The target is a cupin from Actinomycetes, a member of a family built on a small β-barrel, and the sequence shown may be just one domain of the protein. The binding site spans several β-strands, their connecting loops and a proline-rich stretch near the C-terminus. The binder is a nanobody (VHH) of 121 residues.

Target sequence: MELTQTSKAEYRFGEYGPGYLLRGPRTDFGVVQLRPGDDASNHYHAQIEESFVVLEGTCTLWIDCERSYRLSAGDVVRCDPGEMHYFVNESDELFRALFVKAPYDPADGVQVPWVPGDPVPTEAIARAKGDA

Starting nanobody: EVQLVESGGGVVQPGGSLRLSCAASGFTLEYALMYWYRQAAGIERELIARISSEGSTKYVDSVKGRFTISRDNSENTMYLQMNSLRAEDTGLYYCAKKRPGGFFDLANLIWGQGTLVTVSS

Predicted complex (target, then binder):
């Protein structure tokens, strides 16, 4: 049994980014923190299912570079393998969400450069879904 | 290729007005995260206004009530209306766009060349 607290997350970029708490052997748990204006780059996982529980604040989530959702505290989101996801905190307040990744695979991540307003990367989306 | 071209700067008296334009190409401005920055001589660039993907606007306190950011999506152009200008508003004004990829910081913005605003009596 392992016990910790979300307040103990050490974020990759100091005051923002992902901060892992419990790692493996089958799942990862951590907290992602985004300050006003921060984003998390667009990416997908080939095999990982990544889930989020919003702890505080609001954030805009883009799925497959085409669909957007406004998240707030208490929302629970699951991103399936192959679903691209991009987060941006467009509010004036801190955003924090618990993330859970399963299975444990620290090498499973594919970056797809994109931000809202850019052309939709249709071929990359198809590849991520296995439709190539 | 993404390009941002600012225009509309000039010399104006205190209390005057200017309208800056930021013509965008290579992306659809309507959904983009867009910013206005300014830079006075010897000082780092300062964020002064931003517009969200859904069109909501935010301003720093020093310009709030005097400056208005807007956009014309049919012309793919963002504007900064500056009213009640003061000597301390003198500087080089830049529009900026969020760059895809990387981790968040100011190095992850795409910048125009800037347009000079001089407020002098």
């Amino acid at each position: 049994m392992e016990l910790t607290q979300t307040s103990k997350a050490e974020y990759r970029f100091g005051e923002y980014g992902p901060g892992y708490l419990l790692r493996g052997p089958r799942t990862d748990f951590g907290v992602v923190q985004l300050r006003p204006g921060d984003d998390a780059s667009n990416h997908y996982h080939a095999q990982i299912e990544e889930s989020f529980v919003v702890l505080e604040g609001t954030c805009t989530l883009w799925i497959d570079c085409e669909r957007s959702y406004r998240l707030s505290a208490g929302d629970v989101v699951r991103c399936d393998p192959g679903e691209m996801h991009y987060f941006v905190n467009e509010s004036d307040e801190l955003f924090r969400a618990l993330f859970v990744k399963a299975p444990y695979d620290p090498a499973d991540g594919v970056q797809v450069p994109w931000v809202p307003g850019d052309p939709v990367p249709t071929e990359a989306i198809a590849r991520a879904k296995g439709d190539a | 290729e993404v390009q941002l071209v600012e225009s509309g700067g000039g010399v104006v008296q205190p209390g005057g007005s200017l309208r800056l334009s930021c013509a965008a190409s290579g992306f659809t401005l309507e959904y983009a995260l867009m910013y206005w920055y300014r830079q006075a001589a010897g000082i780092e660039r300062e964020l002064i206004a931003r517009i969200s993907s859904e069109g909501s606007t935010k301003y720093v306190d020093s310009v709030k009530g005097r400056f208005t950011i807007s956009r014309d999506n049919s012309e793919n152009t963002m504007y900064l209306q500056m009213n009640s200008l003061r000597a301390e508003d003198t500087g080089l004004y830049y529009c900026a766009k969020k760059r895809p990829g990387g981790f968040f910081d100011l190095a992850n913005l795409i910048w125009g060349q800037g347009t000079l605003v001089t407020v002098s009596s």

Residues are numbered sequentially along each chain, with no antibody numbering scheme. At the start, the binder's CDR2 faces target Arg70 and the acidic loop from Glu90 to Asp92. CDR1 and CDR3 meet the target stretch from Pro113 to Asp118, and CDR3 also reaches target Asp39. All structures and outcomes here are computed estimates of the interface and its quality, untested by experiment. Each round makes its changes on the running best.

## Round 1: S53H

Binder Ser53, in CDR2, hydrogen-bonds to target Glu90 through both its backbone and its side chain. Histidine is predicted to strengthen binding, and this design becomes the running best.

His53 keeps only the backbone bond, so its own contacts do not explain the gain. The cause may lie nearby: binder Glu54 no longer sits close to the like charge of target Glu90, binder Tyr31 reaches target Gly117, and binder Lys98 bonds to the backbone of target Gly37.

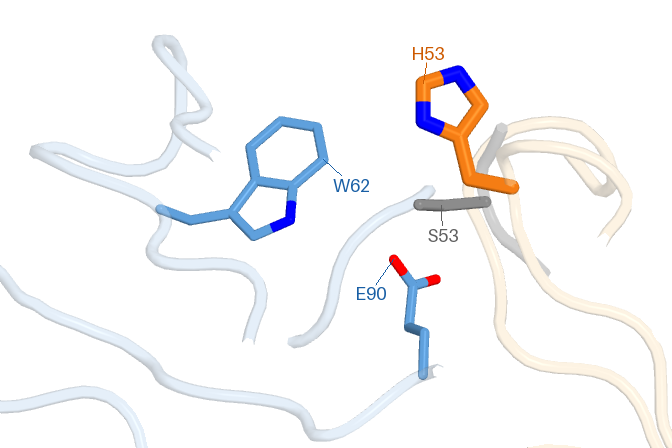
S53H beside target Trp62 and Glu90, with the old side chain in gray, the new one in orange and target residues in blue. Dashes in these pictures mark polar contacts in a single prediction; a bond that most other predictions lack is treated as absent in the text.

## Round 2: T28Q

In CDR1, binder Thr28 shares a main-chain hydrogen bond with target Gly117. With glutamine the design ranks about the same, so threonine stays.

Gln28 makes the same bond. A contact between backbones needs no particular side chain, which probably accounts for the tolerance.

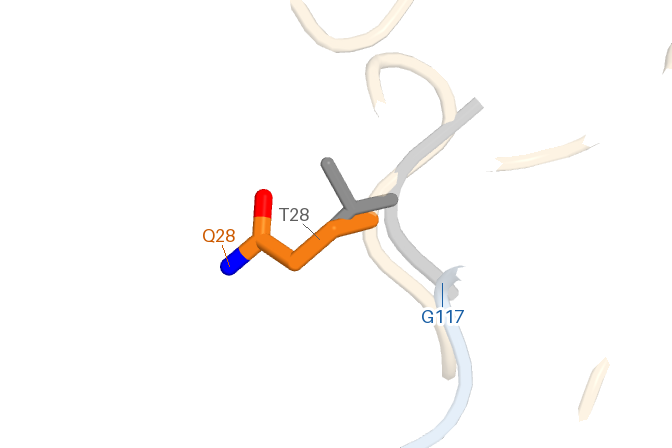
T28Q beside target Gly117.

## Round 3: Y31V/E54W/P100K

Each CDR receives a change. Binder Tyr31 rests on target Pro116 and Gly117, binder Glu54 forms a salt bridge with target Arg70, and binder Pro100 lies against target Pro113, Trp114 and Val115. The combination ranks worse and is dropped.

Val31 touches target Trp62 instead of the proline-rich stretch. Trp54 hydrogen-bonds to target Thr60 and lies against it, Tyr69 and Arg70, while Lys100 keeps proline's partners. Valine's shorter reach or the loss of proline's rigidity could be costly, but the effects cannot be separated.

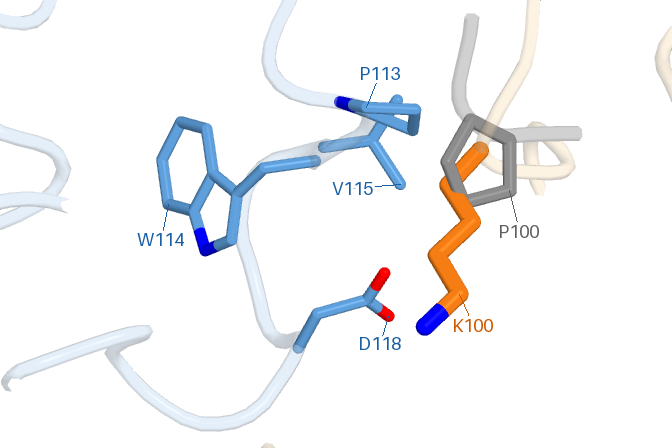
P100K with target Pro113, Trp114, Val115 and Asp118.

## Round 4: R50D

Binder Arg50, in CDR2, forms a salt bridge with target Asp92, bonds to the backbone of target Glu90 and Ser91, and touches target Pro36. Reversing its charge is predicted to weaken binding greatly, and arginine stays.

Asp50 finds no lasting partner, and the binder shifts on the target. Arginine is long, positive and able to donate hydrogen bonds to backbone carbonyls. Aspartate offers none of this and is probably repelled by the acidic loop.

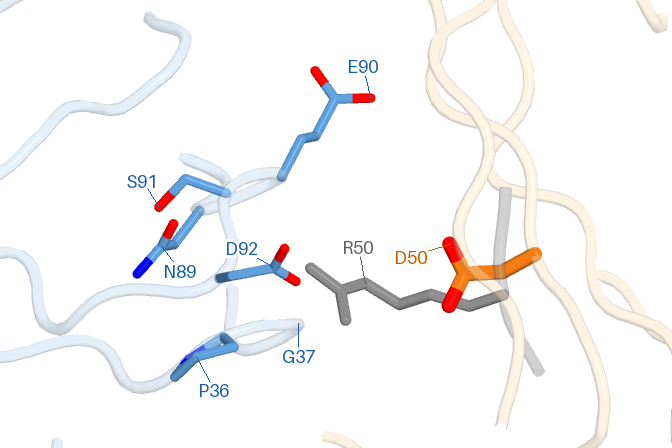
R50D with target Pro36, Gly37 and the loop from Asn89 to Asp92.

## Round 5: T28I/E54W

Binder Thr28 holds the backbone of target Gly117, and binder Glu54 pairs with target Arg70. Changing them together gives a design that ranks better, and both changes join His53 in the running best.

Ile28 preserves the backbone bond. Trp54 trades the salt bridge for a hydrogen bond to target Thr60 and packing across target Thr60, Ser68 and Arg70. A broad indole ring can cover a strand surface while donating a hydrogen bond, making it a plausible contributor, although neither change is tested alone. Trp54 also appears in round 3, so it does not guarantee a gain.

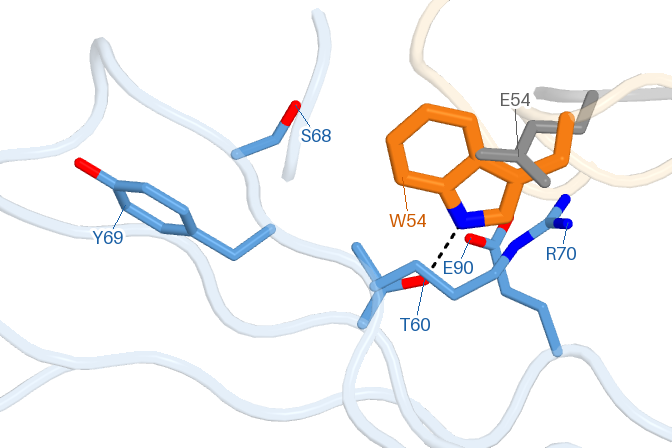
E54W with target Thr60, Ser68, Tyr69, Arg70 and Glu90.

## Round 6: L33F/H53G/W54E

Binder Leu33, in CDR1, touches target Glu90. Binder His53 bonds to that glutamate through its backbone and now also leans on target Trp62, while binder Trp54 covers the strands around target Thr60. This set is predicted to weaken binding and is not kept.

Phe33 reaches target Gly37, Val88 and Glu90. Gly53 keeps the backbone bond but loses Trp62, and Glu54 regains target Arg70 while sitting near the negative Glu90. Binder Lys58 also lets go of target Asp92. Lost ring packing and charge repulsion may outweigh the added contacts.

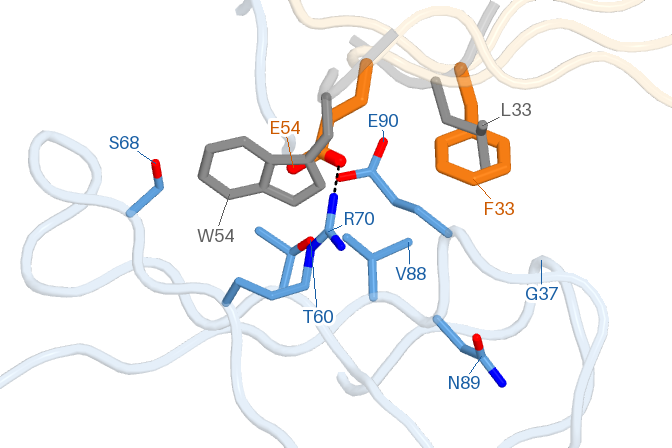
W54E and L33F with target Gly37, Thr60, Ser68, Arg70, Val88 and Glu90.

## Round 7: W54L/P100S

Both changes replace binder rings: Trp54 on target Thr60, Ser68 and Arg70, and Pro100 on target Pro113 through Val115. The variant ranks far worse, leaving the running best in place.

Leu54 touches target Arg70 and Glu90, but its side chain cannot hydrogen-bond to Thr60. Ser100 retains only target Val115. Thinning two separate patches at once likely explains the size of the drop, though the share of each is unknown.

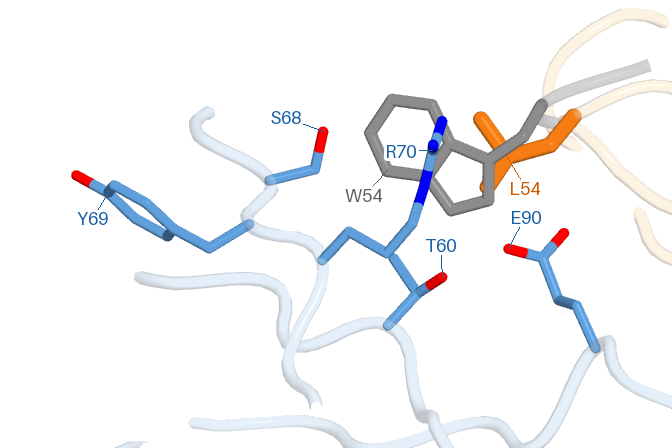
W54L with target Thr60, Ser68, Tyr69, Arg70 and Glu90.

## Round 8: K58T

Binder Lys58, in CDR2, lies against target Asp92 and forms a salt bridge with it. Threonine leaves predicted binding essentially unchanged, and lysine is retained.

Thr58 still touches Asp92 and hydrogen-bonds to it. A neutral polar partner seems sufficient here, perhaps because binder Arg50 already supplies a positive charge.

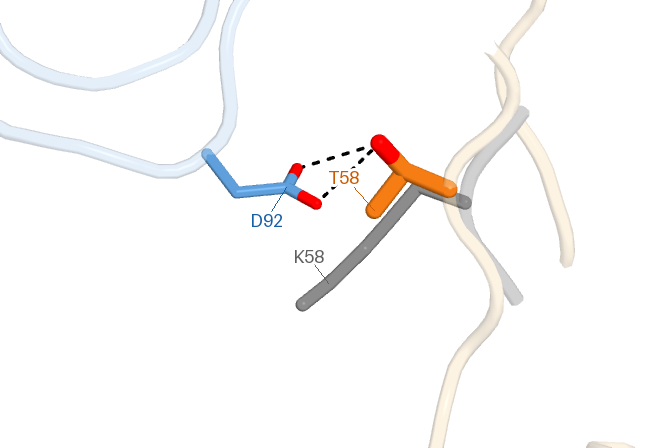
K58T beside target Asp92.

## Round 9: F103L

In CDR3, binder Phe103 only grazes target Phe13 and Ser41. The ranking holds steady with leucine, and the change is not adopted.

Leu103 just brushes Phe13. The aromatic ring apparently adds little at this edge of the interface.

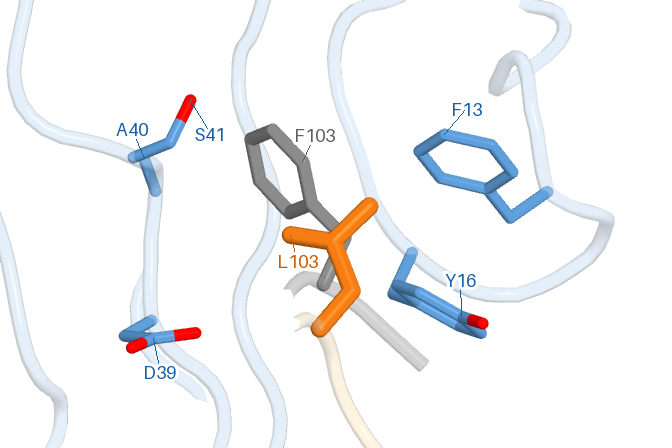
F103L with target Phe13, Tyr16, Asp39, Ala40 and Ser41.

## Round 10: S52N/H53M/F103L

Binder Ser52, in CDR2, sits against target Glu90. Binder His53 contacts target Trp62 and Glu90, and binder Phe103 skims target Phe13 and Ser41. Together the changes are predicted to weaken binding sharply, and they are discarded.

Asn52 still touches Glu90, Met53 keeps Trp62 but loses the backbone bond to Glu90, and Leu103 meets target Tyr16. Binder Lys98 loses its bond to target Gly37. Since F103L alone is neutral, suspicion falls on the CDR2 pair, which may disturb how that loop seats against Glu90.

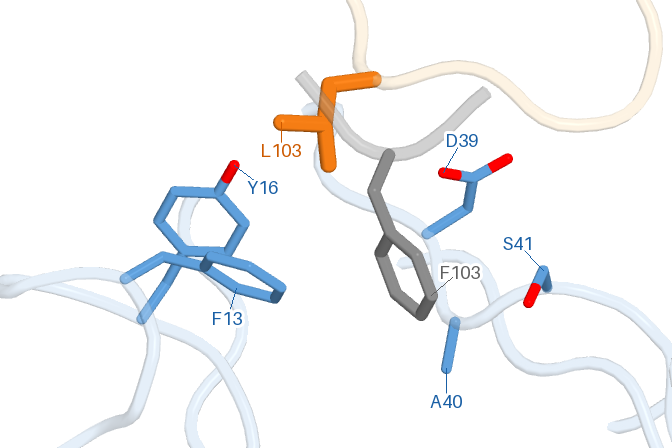
F103L, as part of S52N/H53M/F103L, with target Phe13, Tyr16 and Asp39 through Ser41.

## Round 11: Y31F/H53K/W54T

Binder Tyr31 now spans target Trp62, Pro116 and Gly117. Binder His53 meets target Trp62 and Glu90, and binder Trp54 covers target Thr60, Ser68 and Arg70. The resulting design ranks worse and is set aside.

Phe31 keeps Pro116 and Gly117 but loses Trp62, Lys53 preserves histidine's contacts, and Thr54 scarcely reaches Arg70. The salt bridge from binder Lys58 to target Asp92 also disappears. Uncovering the strand surface is a reasonable explanation, though not an isolated one.

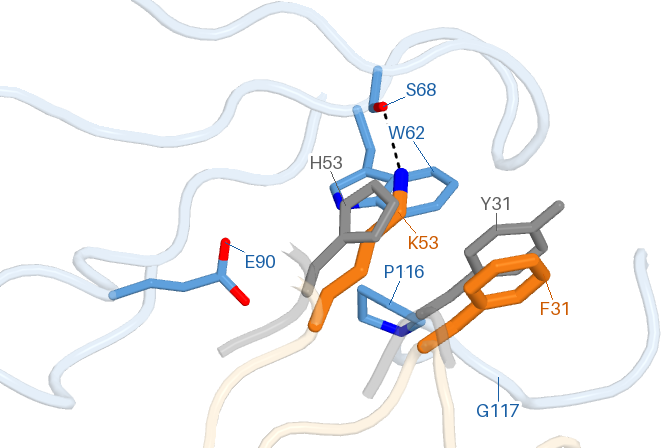
Y31F and H53K with target Trp62, Ser68, Glu90, Pro116 and Gly117.

## Round 12: F104W

Binder Phe104, in CDR3, nestles against target Phe13 and Tyr16. Enlarging the ring makes no appreciable difference to predicted binding, so the running best stands.

Trp104 keeps Phe13 and exchanges Tyr16 for target Arg12 and Pro18. One set of peripheral contacts appears to be worth about as much as the other.

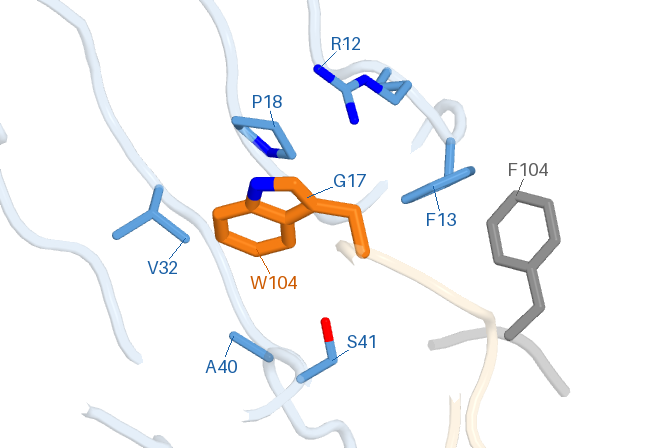
F104W, with the old binder laid onto the new pose, near target residues including Arg12, Phe13 and Pro18.

## Round 13: Y31T/A32L/S52Y

Binder Tyr31 lies on target Trp62, Pro116 and Gly117, its CDR1 neighbour Ala32 lightly meets target Pro116, and binder Ser52 abuts target Glu90. This variant ranks far worse and is abandoned.

The binder can no longer be placed reliably on the target, so there are no new contacts to interpret. One possibility is that bulky residues at the small positions 32 and 52 crowd the loops just as the tyrosine's packing is removed.

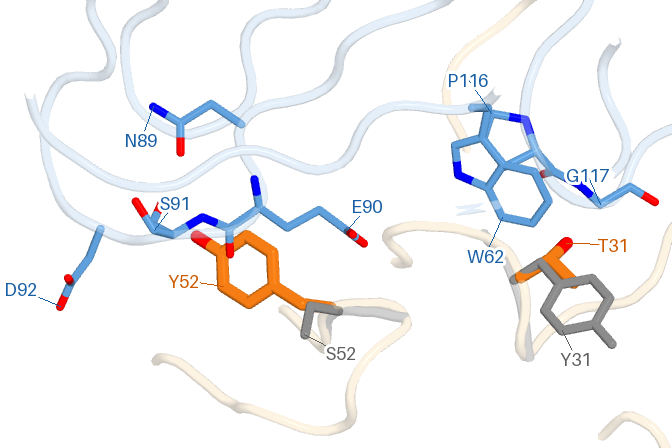
Y31T and S52Y, with the variant laid onto the earlier design's pose, near target Trp62, Asn89 through Asp92, Pro116 and Gly117.

## Round 14: Y31R/L33H

Within CDR1, binder Tyr31 links target Trp62 with Pro116 and Gly117, and binder Leu33 rests on target Glu90. The pair of changes is predicted to weaken binding, and neither is carried forward.

Arg31 keeps Trp62 and Gly117 and bonds to the backbone of target Glu66, but loses Pro116. His33 still touches Glu90. Aromatic rings stack well on proline, so the new bond may not repay that loss. Placing a more polar residue at 33 could also carry a cost.

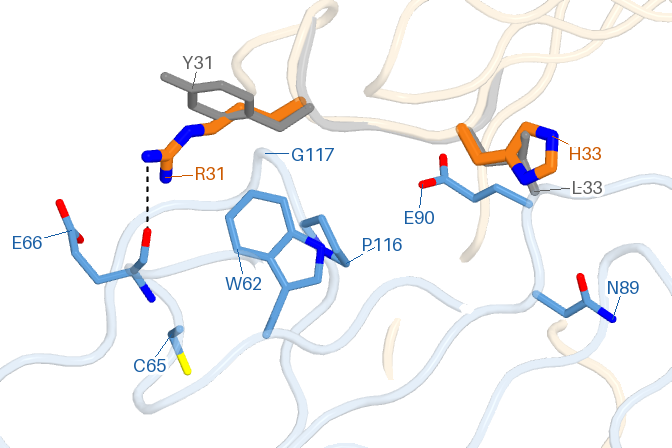
Y31R and L33H with target Trp62, Glu66, Glu90, Pro116 and Gly117.

## Round 15: S56E/G101Y/F104A

Binder Ser56, in CDR2, hardly reaches target Glu90, and binder Gly101, in CDR3, makes only glancing contact with target Pro113. Binder Phe104 lies against target Phe13 and Tyr16. The combination ranks better and becomes the running best.

Glu56 forms a salt bridge with target Arg70, restoring the kind of pairing given up in round 5, while binder Trp54 extends onto target Tyr69. Tyr101 hydrogen-bonds to target Asp39 and lies against it and Ser41. Ala104 has no persistent contact. The new interactions plausibly outweigh whatever Phe104 provided, but no single change can be credited.

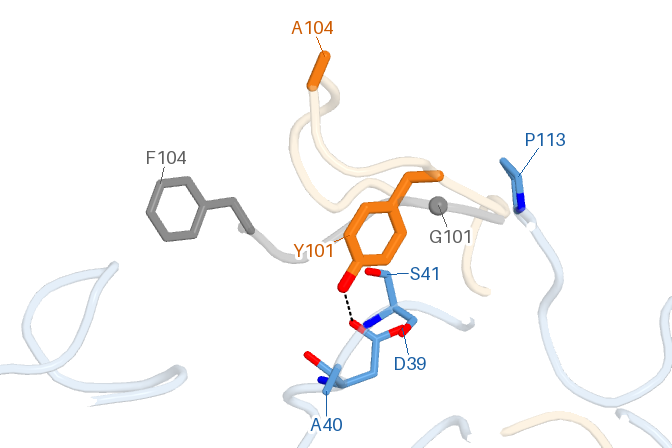
F104A and G101Y, with the old binder laid onto the new pose, near target Asp39, Ala40, Ser41 and Pro113.

## The final design and what the predictions favor

The best design overall comes from round 15 and carries T28I/S53H/E54W/S56E/G101Y/F104A. It ranks far better than the starting nanobody, and its interface is predicted with confidence.

Final nanobody: EVQLVESGGGVVQPGGSLRLSCAASGFILEYALMYWYRQAAGIERELIARISHWGETKYVDSVKGRFTISRDNSENTMYLQMNSLRAEDTGLYYCAKKRPYGFADLANLIWGQGTLVTVSS

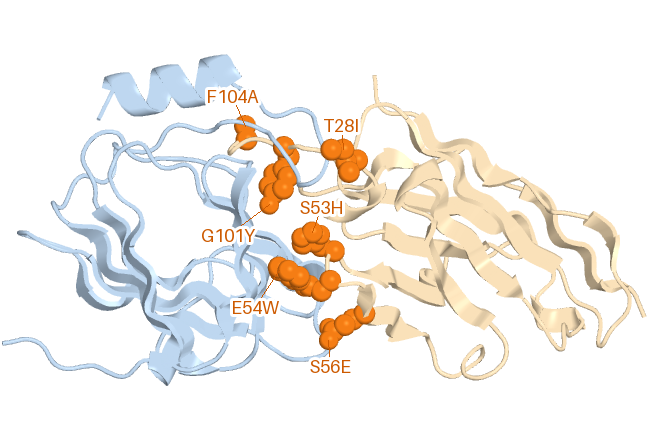
The final complex, with the target in pale blue, the binder in pale orange and side chains that differ from the start as orange spheres.

At the target's acidic loop, the predictions favor a long, positive hydrogen-bond donor at binder position 50, and histidine over serine at 53. Both preferences rest on single changes. On the strands around target Thr60 and Arg70, they favor designs with a broad aromatic at binder position 54 and an acid at 56, combining surface coverage with charge pairing.

Along the target's proline-rich stretch, the favored designs keep the rings of binder Tyr31 and Pro100 and the backbone bond from binder position 28. In the final design, binder Lys97 pairs with target Asp118, while binder Lys98 and Tyr101 engage target Asp39. The two lysines are never varied, and the evidence for positions 31, 54, 56, 100 and 101 comes only from combined changes.

Binder positions 28, 58, 103 and 104 appear to tolerate substitution. The predictions most clearly disfavor an acid at binder position 50. They also count against combinations that strip the rings from 31, 54 or 100, replace Leu33, or enlarge the small residues at 32 and 52.